Editing an antibody Fv against an Rhs element Vgr protein

The target was an Rhs element Vgr protein from Cytophagales, possibly a single domain of it: MEVGPGSTLILSEQAKKKPALYIGPGAQLVVKKGGTLELQPHTKVTIAGQLIVEEGAHFDRSPLAEVQQLGTDKLRAK

The starting Fv had a heavy chain (HC) and a light chain (LC), each numbered sequentially: VH: QVQLQESGAEVMKPGASVKISCKATGYTFTRNYMEWVKQRPGHGLEWIGEIYPKKQIAYYNEKFKGKATFTADTSSNTAYMQLSSLTSEDSAVYYCARLYIDEFYWGQGTTLTVSS VL: DIELTQSPATLSVTPGDSVSLSCRASQSISNNLHWYQQKSHESPRLLIKYASQLASGIPSRFSGSGSGTDFTLSINSVETEDFGMYFCQQMTPLGLTFGGGTKLEIK

Backbone model:
Amino acid sequence: MEVGPGSTLILSEQAKKKPALYIGPGAQLVVKKGGTLELQPHTKVTIAGQLIVEEGAHFDRSPLAEVQQLGTDKLRAK
Amino acid sequence: QVQLQESGAEVMKPGASVKISCKATGYTFTRNYMEWVKQRPGHGLEWIGEIYPKKQIAYYNEKFKGKATFTADTSSNTAYMQLSSLTSEDSAVYYCARLYIDEFYWGQGTTLTVSS
Amino acid sequence: DIELTQSPATLSVTPGDSVSLSCRASQSISNNLHWYQQKSHESPRLLIKYASQLASGIPSRFSGSGSGTDFTLSINSVETEDFGMYFCQQMTPLGLTFGGGTKLEIK
Repeated sequence: MEVGPGSTLILSEQAKKKPALYIGPGAQLVVKKGGTLELQPHTKVTIAGQLIVEEGAHFDRSPLAEVQQLGTDKLRAK
Repeated sequence: QVQLQESGAEVMKPGASVKISCKATGYTFTRNYMEWVKQRPGHGLEWIGEIYPKKQIAYYNEKFKGKATFTADTSSNTAYMQLSSLTSEDSAVYYCARLYIDEFYWGQGTTLTVSS
Repeated sequence: DIELTQSPATLSVTPGDSVSLSCRASQSISNNLHWYQQKSHESPRLLIKYASQLASGIPSRFSGSGSGTDFTLSINSVETEDFGMYFCQQMTPLGLTFGGGTKLEIK
């Protein structure tokens, strides 16, 4: 799965929003150049596969958003 | 190179207010949360809160609500923390910090001394 | 709030000794525990992320272990540049909290 140029994926606890994301084993989420992943406070990403932030991508992460890595090197920047 | 440059040391009297600045370079200021952290002499670190400069939205540790106020100037890439009604308990080193990926990048610290 | 309790408060050692520092969380935080070093008049430096992952550029004499509530930072064969303060830190939706620190000092 990719968040491509001009696309934005937002995790938010607000009503009708996605508060959590699970990236399963063998899966990956790639935030490509010009794409945006925003993790607002009180949200959660669980990474059993890979979350990859490419050069020129936007990763707007609040420390109050929980990022759980199930293993080593699951959250990577390129 | 990512850099967070904080304003210089301050000596203040009880009851006054102070505004500490944190100028960011080397990354996209508007798209990164900025954290503020207090370190008392000889003590650990306390998180004060954060601001998201793009939306000007701040979130505060309950302990510091009413004490700290965050603003951000996106034209100068500078975050500000105002501390009000100063007491000796506010004497500390204050850091700004930004989380990128899974690592914090810290300012050099601003020493505040509140003395009568 | 999640409380992080570090022990001991001070470790006095000779270069070449191996040491372990403890951090205990008041409730389970899984592997969301990170270790920082802070030398006098400097900002904190990340050593270990997610309980056991060595941060970039950190010497392999540092290692971390634990999960849930009990965590350990180990330094194998302490070097003179290792003296200073060590803090554990966690990030959850409840906020960021830090341990009170362990001072590693020369004997």

Every structure and binding effect described here was predicted by computation, not measured.

1. We begin with HC p.Tyr52Leu and p.Phe104Tyr, plus LC p.Ser30Arg and p.Gly95Glu. HC Tyr52 had packed against target Glu38 and hydrogen-bonded to Asp60, while HC Phe104 met target Pro63. LC Ser30 had bonded to target Gln68, and LC Gly95 grazed Leu64. This mutant was predicted to bind far more weakly than the starting design, which remained the baseline. It could not be placed reliably on the target, so no contacts explained the loss.

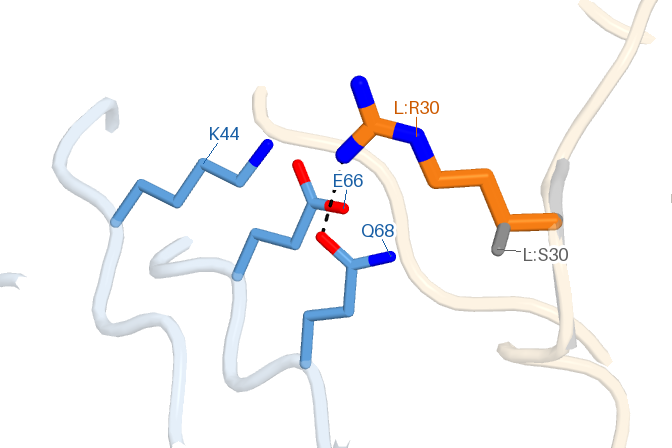
LC p.Ser30Arg near target Lys44, Glu66 and Gln68, with the old side chain gray, the new one orange and target residues blue. Here and below, any dashes link polar atoms that lie close in one sampled model; a bond that most other predictions lack is treated as absent in the text.

2. Next came LC p.Ser30Asn and p.Gln53Glu. The serine had hydrogen-bonded to target Gln68, and the glutamine had rested on Thr72. Predicted binding was essentially unchanged, and the baseline stayed. The asparagine lost the Gln68 bond. The glutamate gained one to the backbone of target Asp73, but sitting near that residue's negative charge may have offset the benefit.

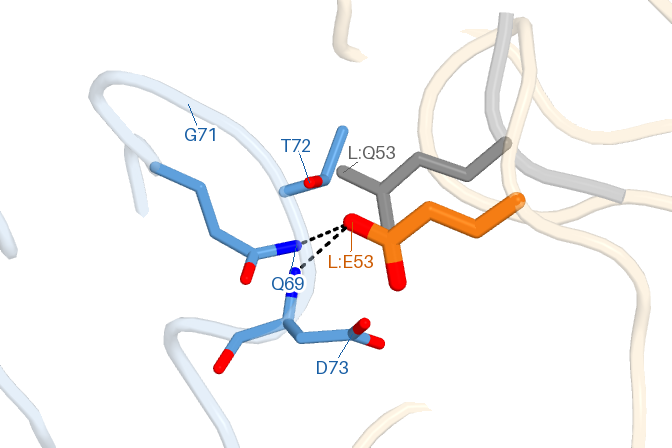
LC p.Gln53Glu beside target Gln69, Thr72 and Asp73.

3. This mutant combined HC p.Tyr33Arg, p.Tyr52Arg and p.Ile101Arg with LC p.Leu96Phe. Both tyrosines had contacted target Asp60, the isoleucine had nestled among Val53, Phe59, Leu75 and Ala77, and the leucine had met Pro63. It was predicted to bind more weakly and was dropped. HC Arg33 and Arg52 formed salt bridges to target Asp60, but HC Lys55 lost its bridge to Glu38. HC Arg101 brought charge into a hydrophobic patch, probably at a cost.

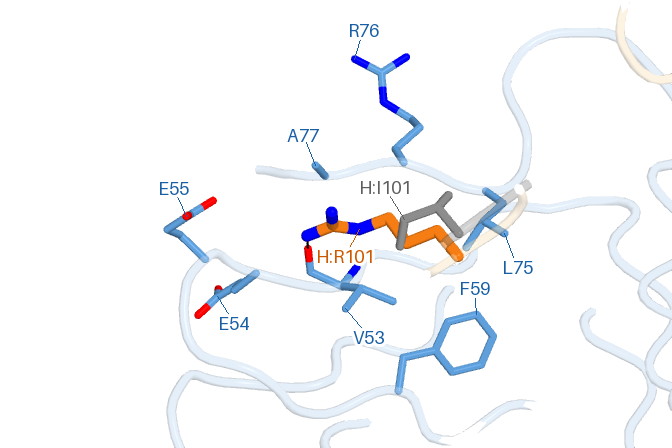
HC p.Ile101Arg among target Val53, Phe59, Leu75 and Ala77.

4. Now consider HC p.Tyr33Gly, p.Glu50Ala and p.Asp102Phe. The tyrosine had covered target Pro41 and Asp60 through Ser62, the glutamate had hydrogen-bonded to Ser62, and the aspartate had made only glancing contacts. The prediction was much weaker binding, so the baseline held. The phenylalanine reached target Val67 and Leu75, but glycine and alanine contributed almost no contact. Stripping those two side chains likely cost more than the new packing repaid.

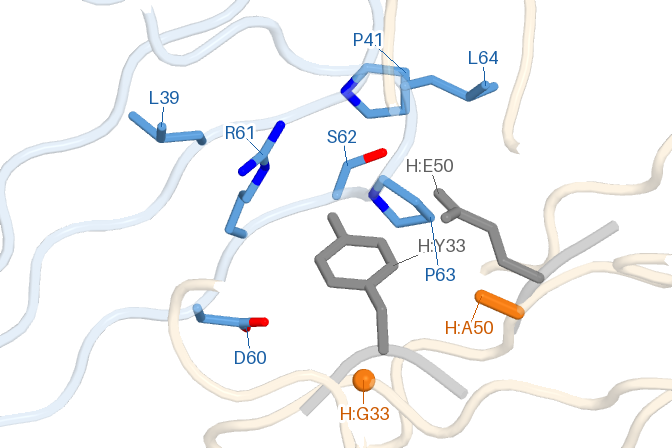
HC p.Tyr33Gly and p.Glu50Ala near target Pro41, Asp60, Ser62 and Leu64.

5. Here the edits were HC p.Lys55Arg, p.Tyr59Thr and p.Ile101Met. The lysine had paired with target Glu38, the tyrosine had brushed Leu64, and the isoleucine had occupied the hydrophobic patch. Predicted to bind more tightly, this mutant became the baseline. The methionine kept the patch and a backbone hydrogen bond to target Arg61, and also reached Arg76. HC Arg55 retained the bridge to target Glu38, which now engaged HC Lys54 and bonded to HC Tyr52 too. Either methionine's flexible fit or this richer polar network could have helped.

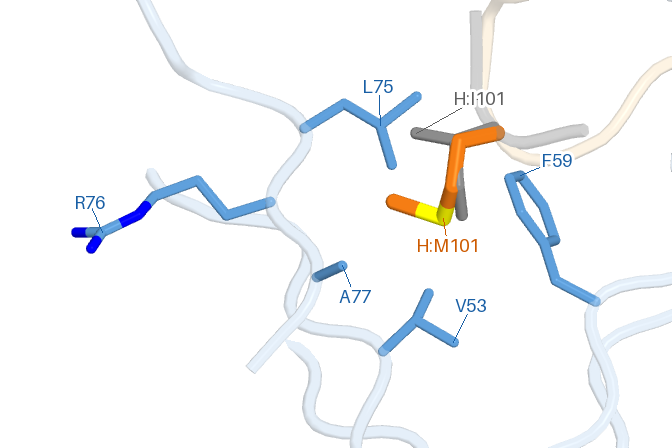
HC p.Ile101Met with target Val53, Phe59, Leu75, Arg76 and Ala77.

6. The next mutant carried HC p.Arg31Ile, p.Leu99Phe and p.Phe104Tyr, with LC p.Pro93Leu. The arginine had hydrogen-bonded to target Thr36, the leucine and phenylalanine had contacted Pro63, and the proline had lain against His42. Binding was predicted to weaken, and none was kept. LC Leu93 added contacts with target Lys44 and Glu66, but the Thr36 bond vanished, as did HC Met101's backbone bond to target Arg61. Bulkier rings around target Pro63 may have shifted the fit.

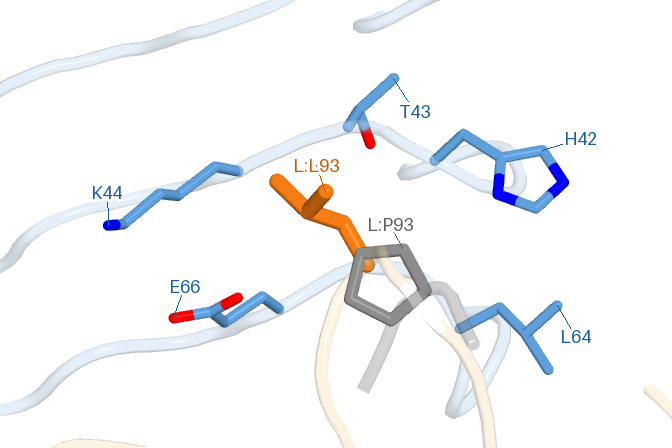
LC p.Pro93Leu near target His42, Lys44 and Glu66.

7. Two reversions, HC p.Arg55Lys and p.Met101Ile, came with LC p.Gly95Val. The outgoing residues had respectively bridged to target Glu38, filled the hydrophobic patch and skimmed Leu64. This combination was predicted to bind far more weakly and was discarded. The bridge survived, but packing against target Arg76 disappeared, along with LC Asn32's bond to target Glu66. The reversions may have undone earlier gains, and branched valine may have strained its loop.

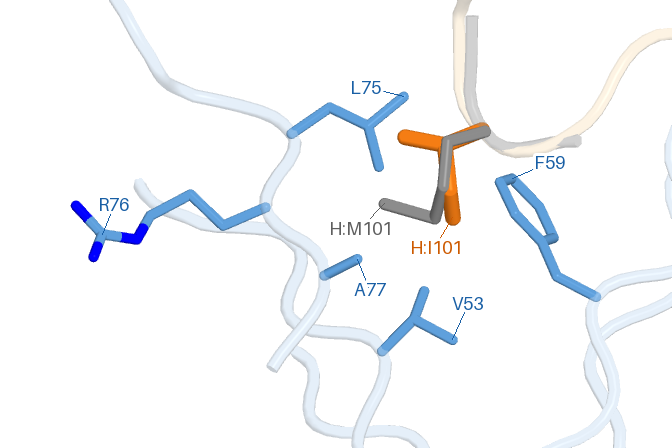
HC p.Met101Ile beside target Val53, Phe59, Leu75 and Arg76.

8. Then came HC p.Arg31Gln and p.Asp102Val. The arginine had bonded to target Thr36 and leaned on His58 and Asp60, while the aspartate lay against Leu75. The pair was predicted to bind more tightly and entered the baseline. The glutamine hydrogen-bonded to both target Thr36 and Asp60, and HC Tyr100 gained contacts with target Ala57 and Phe59. The valine made little contact, although removing a charge beside the hydrophobic patch may also have helped.

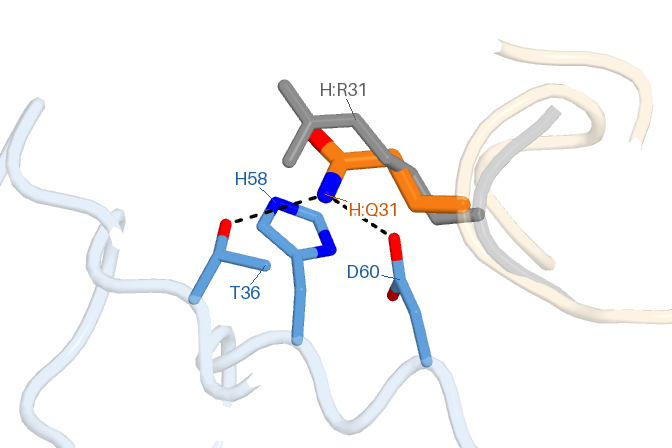
HC p.Arg31Gln with target Thr36, His58 and Asp60.

9. This mutant joined HC p.Thr28Trp and p.Asn32Arg to LC p.Asn32Phe and p.Thr92Asp. HC Thr28 had touched target His58, LC Asn32 had hydrogen-bonded to Gln68, and the other two had scarcely reached the target. Far weaker binding was predicted, leaving the baseline in place. No trustworthy arrangement of the complex emerged, so crowding by three larger side chains was only a guess.

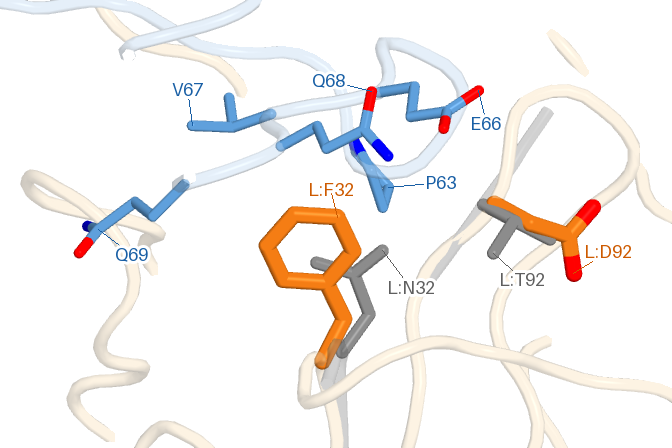
LC p.Asn32Phe and p.Thr92Asp near target Pro63, Glu66 and Gln68.

10. LC p.Ser30Asn and p.Gln53Glu returned, now with LC p.Gly95Ser and HC p.Thr30Arg. The old serine had bonded to target Gln68, and the glutamine had engaged Gln69, Thr72 and Asp73. The glycine and threonine had only grazed target Leu64 and Asp60. This mutant was predicted to bind more tightly, and all four edits were carried forward. The glutamate preserved its predecessor's contacts, while the other new residues made little or none. Elsewhere, HC Phe104 regained target Pro63, and LC Pro93 regained a backbone bond to target His42, though HC Tyr100 lost its recent contacts. The benefit may have been indirect.

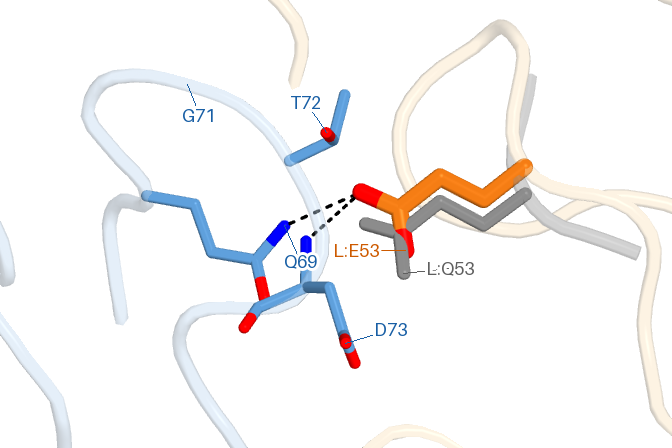
LC p.Gln53Glu with target Gln69, Gly71, Thr72 and Asp73.

11. Take next HC p.Tyr33His, p.Glu35Ile, p.Arg55Leu and p.Leu99Asn. The tyrosine had covered target Pro41 and Asp60 through Ser62, the glutamate and leucine had met Pro63, and the arginine had paired with Glu38. Predicted binding fell sharply, and the edits were set aside. The histidine and asparagine bonded to the target backbone, but HC Leu55 could not replace the salt bridge, and HC Gln31 lost both hydrogen bonds. The new bonds apparently did not compensate.

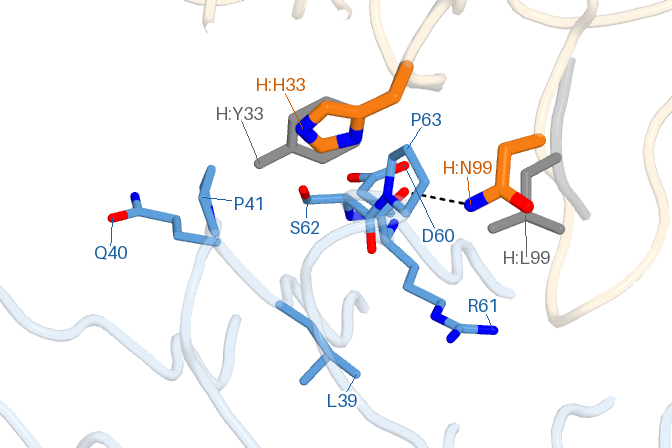
HC p.Tyr33His and p.Leu99Asn near target Pro41, Arg61, Ser62 and Pro63.

12. HC p.Glu50Lys was paired with LC p.Met91Glu. The original glutamate had hydrogen-bonded to target Ser62, and the methionine had pressed against Pro63. The mutant was predicted to bind much more weakly, so the baseline stood. Its position on the target was too uncertain to read contacts from. Reversing one charge and placing another against a nonpolar proline were both plausible costs.

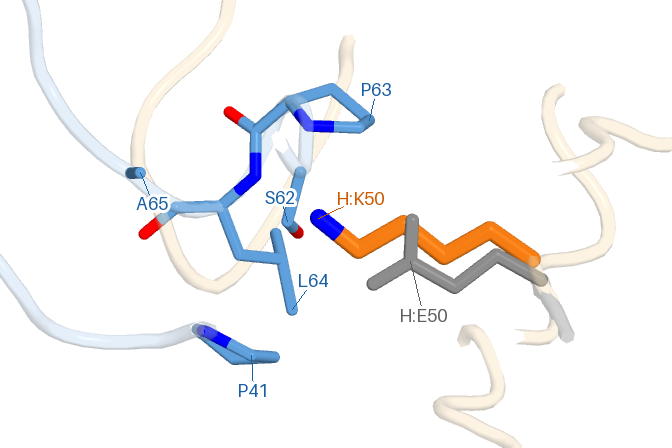
HC p.Glu50Lys, laid onto the baseline's pose, near target Ser62, Pro63 and Leu64.

13. HC p.Tyr33His appeared again, this time with LC p.Leu96Ile. The tyrosine had spanned target Pro41 and Asp60 through Ser62, whereas the leucine just brushed Leu64. These edits were predicted to weaken binding greatly and were not retained. The isoleucine packed against target Pro63 and Leu64, but the histidine gave up Pro41 and Asp60, and HC Phe104 slipped off target Pro63. The smaller ring probably covered this surface less well, though neither edit was tested alone.

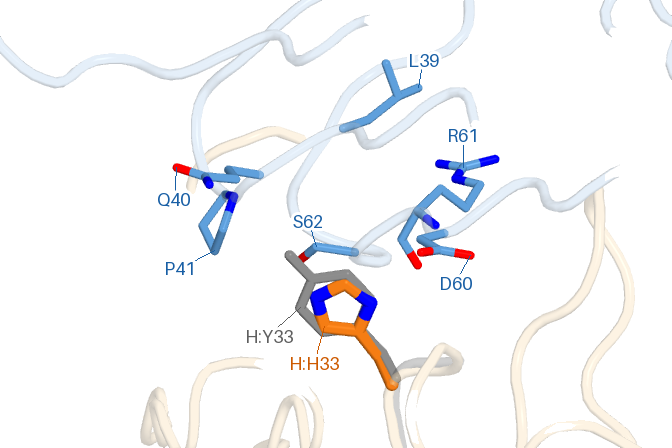
HC p.Tyr33His beside target Pro41, Asp60, Arg61 and Ser62.

14. Two aromatic edits followed, HC p.Tyr52Trp and p.Tyr100Phe. The first tyrosine had hydrogen-bonded to target Glu38 and Asp60, and the second had lightly touched Val53, Ala57 and Phe59. Predicted to bind far more weakly, the mutant was dropped. The phenylalanine settled against target Phe59, and the tryptophan against Glu38 and Gln40, but both hydrogen bonds were gone. A well-placed hydroxyl seemed to suit these acids better than a larger ring.

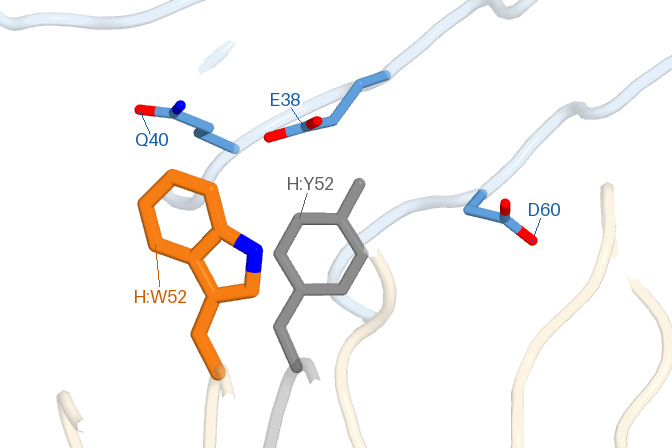
HC p.Tyr52Trp with target Glu38, Gln40 and Asp60.

15. This mutant carried HC p.Thr28Pro and p.Lys54Pro with LC p.Ser95Gln. The threonine had contacted target His58, the lysine had bridged to Glu38, and the serine had skimmed Leu64. It was predicted to bind much more weakly, and the baseline remained. The bridge disappeared, contact with target His58 faded, and HC Gln31 lost its hydrogen bonds. Proline restricts the backbone, so the two HC loops may have changed shape.

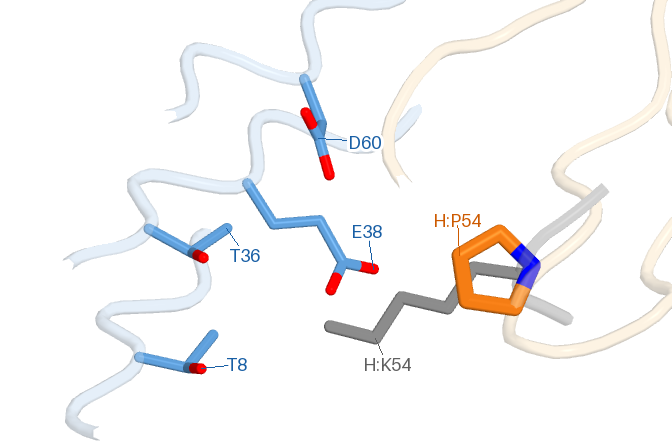
HC p.Lys54Pro near target Thr36, Glu38 and Asp60.

The best design overall was mutant 10, which included the edits from mutants 5 and 8. It had a confidently modelled interface and was predicted to bind far more tightly than the start. Its sequence was: VH: QVQLQESGAEVMKPGASVKISCKATGYTFRQNYMEWVKQRPGHGLEWIGEIYPKRQIATYNEKFKGKATFTADTSSNTAYMQLSSLTSEDSAVYYCARLYMVEFYWGQGTTLTVSS VL: DIELTQSPATLSVTPGDSVSLSCRASQSINNNLHWYQQKSHESPRLLIKYASELASGIPSRFSGSGSGTDFTLSINSVETEDFGMYFCQQMTPLSLTFGGGTKLEIK

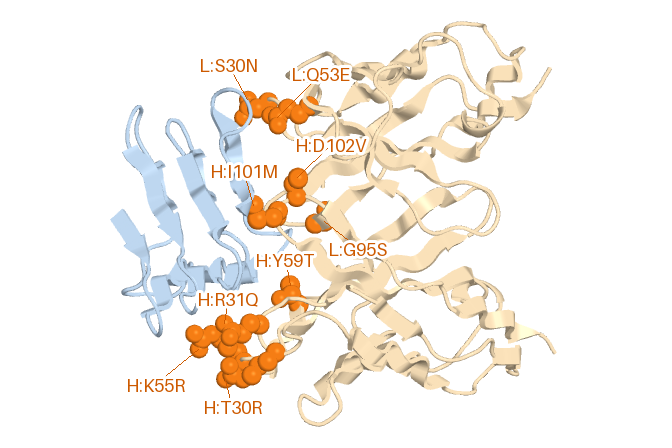
The final complex, with the target pale blue, the binder pale orange and side chains that differ from the start as orange spheres.

So what did this target want? At the hydrophobic patch of target Val53, Phe59, Leu75 and Ala77, the predictions favored a flexible nonpolar side chain, HC Met101, whose backbone bonded to target Arg61. Around target Glu38 and Asp60, they favored hydrogen-bond donors, HC Gln31 and Tyr52, backed by the positive charges of HC Lys54 and Arg55. Along target Asp60 through Pro63, they favored the broad ring of HC Tyr33, a hydrogen bond from HC Glu50, and nonpolar packing from HC Leu99, HC Phe104 and LC Met91. LC Asn31, Asn32, Tyr50 and Glu53 added polar contacts from target Glu66 to Asp73.

The predictions disfavored mutants that replaced HC Tyr33, Glu50 or Tyr52, removed salt bridges to target Glu38, put charge at HC 101 or LC 91, or placed anything larger than serine at LC 95. Because every mutant carried several edits, these preferences were inferred from combinations, and none was established for a single edit.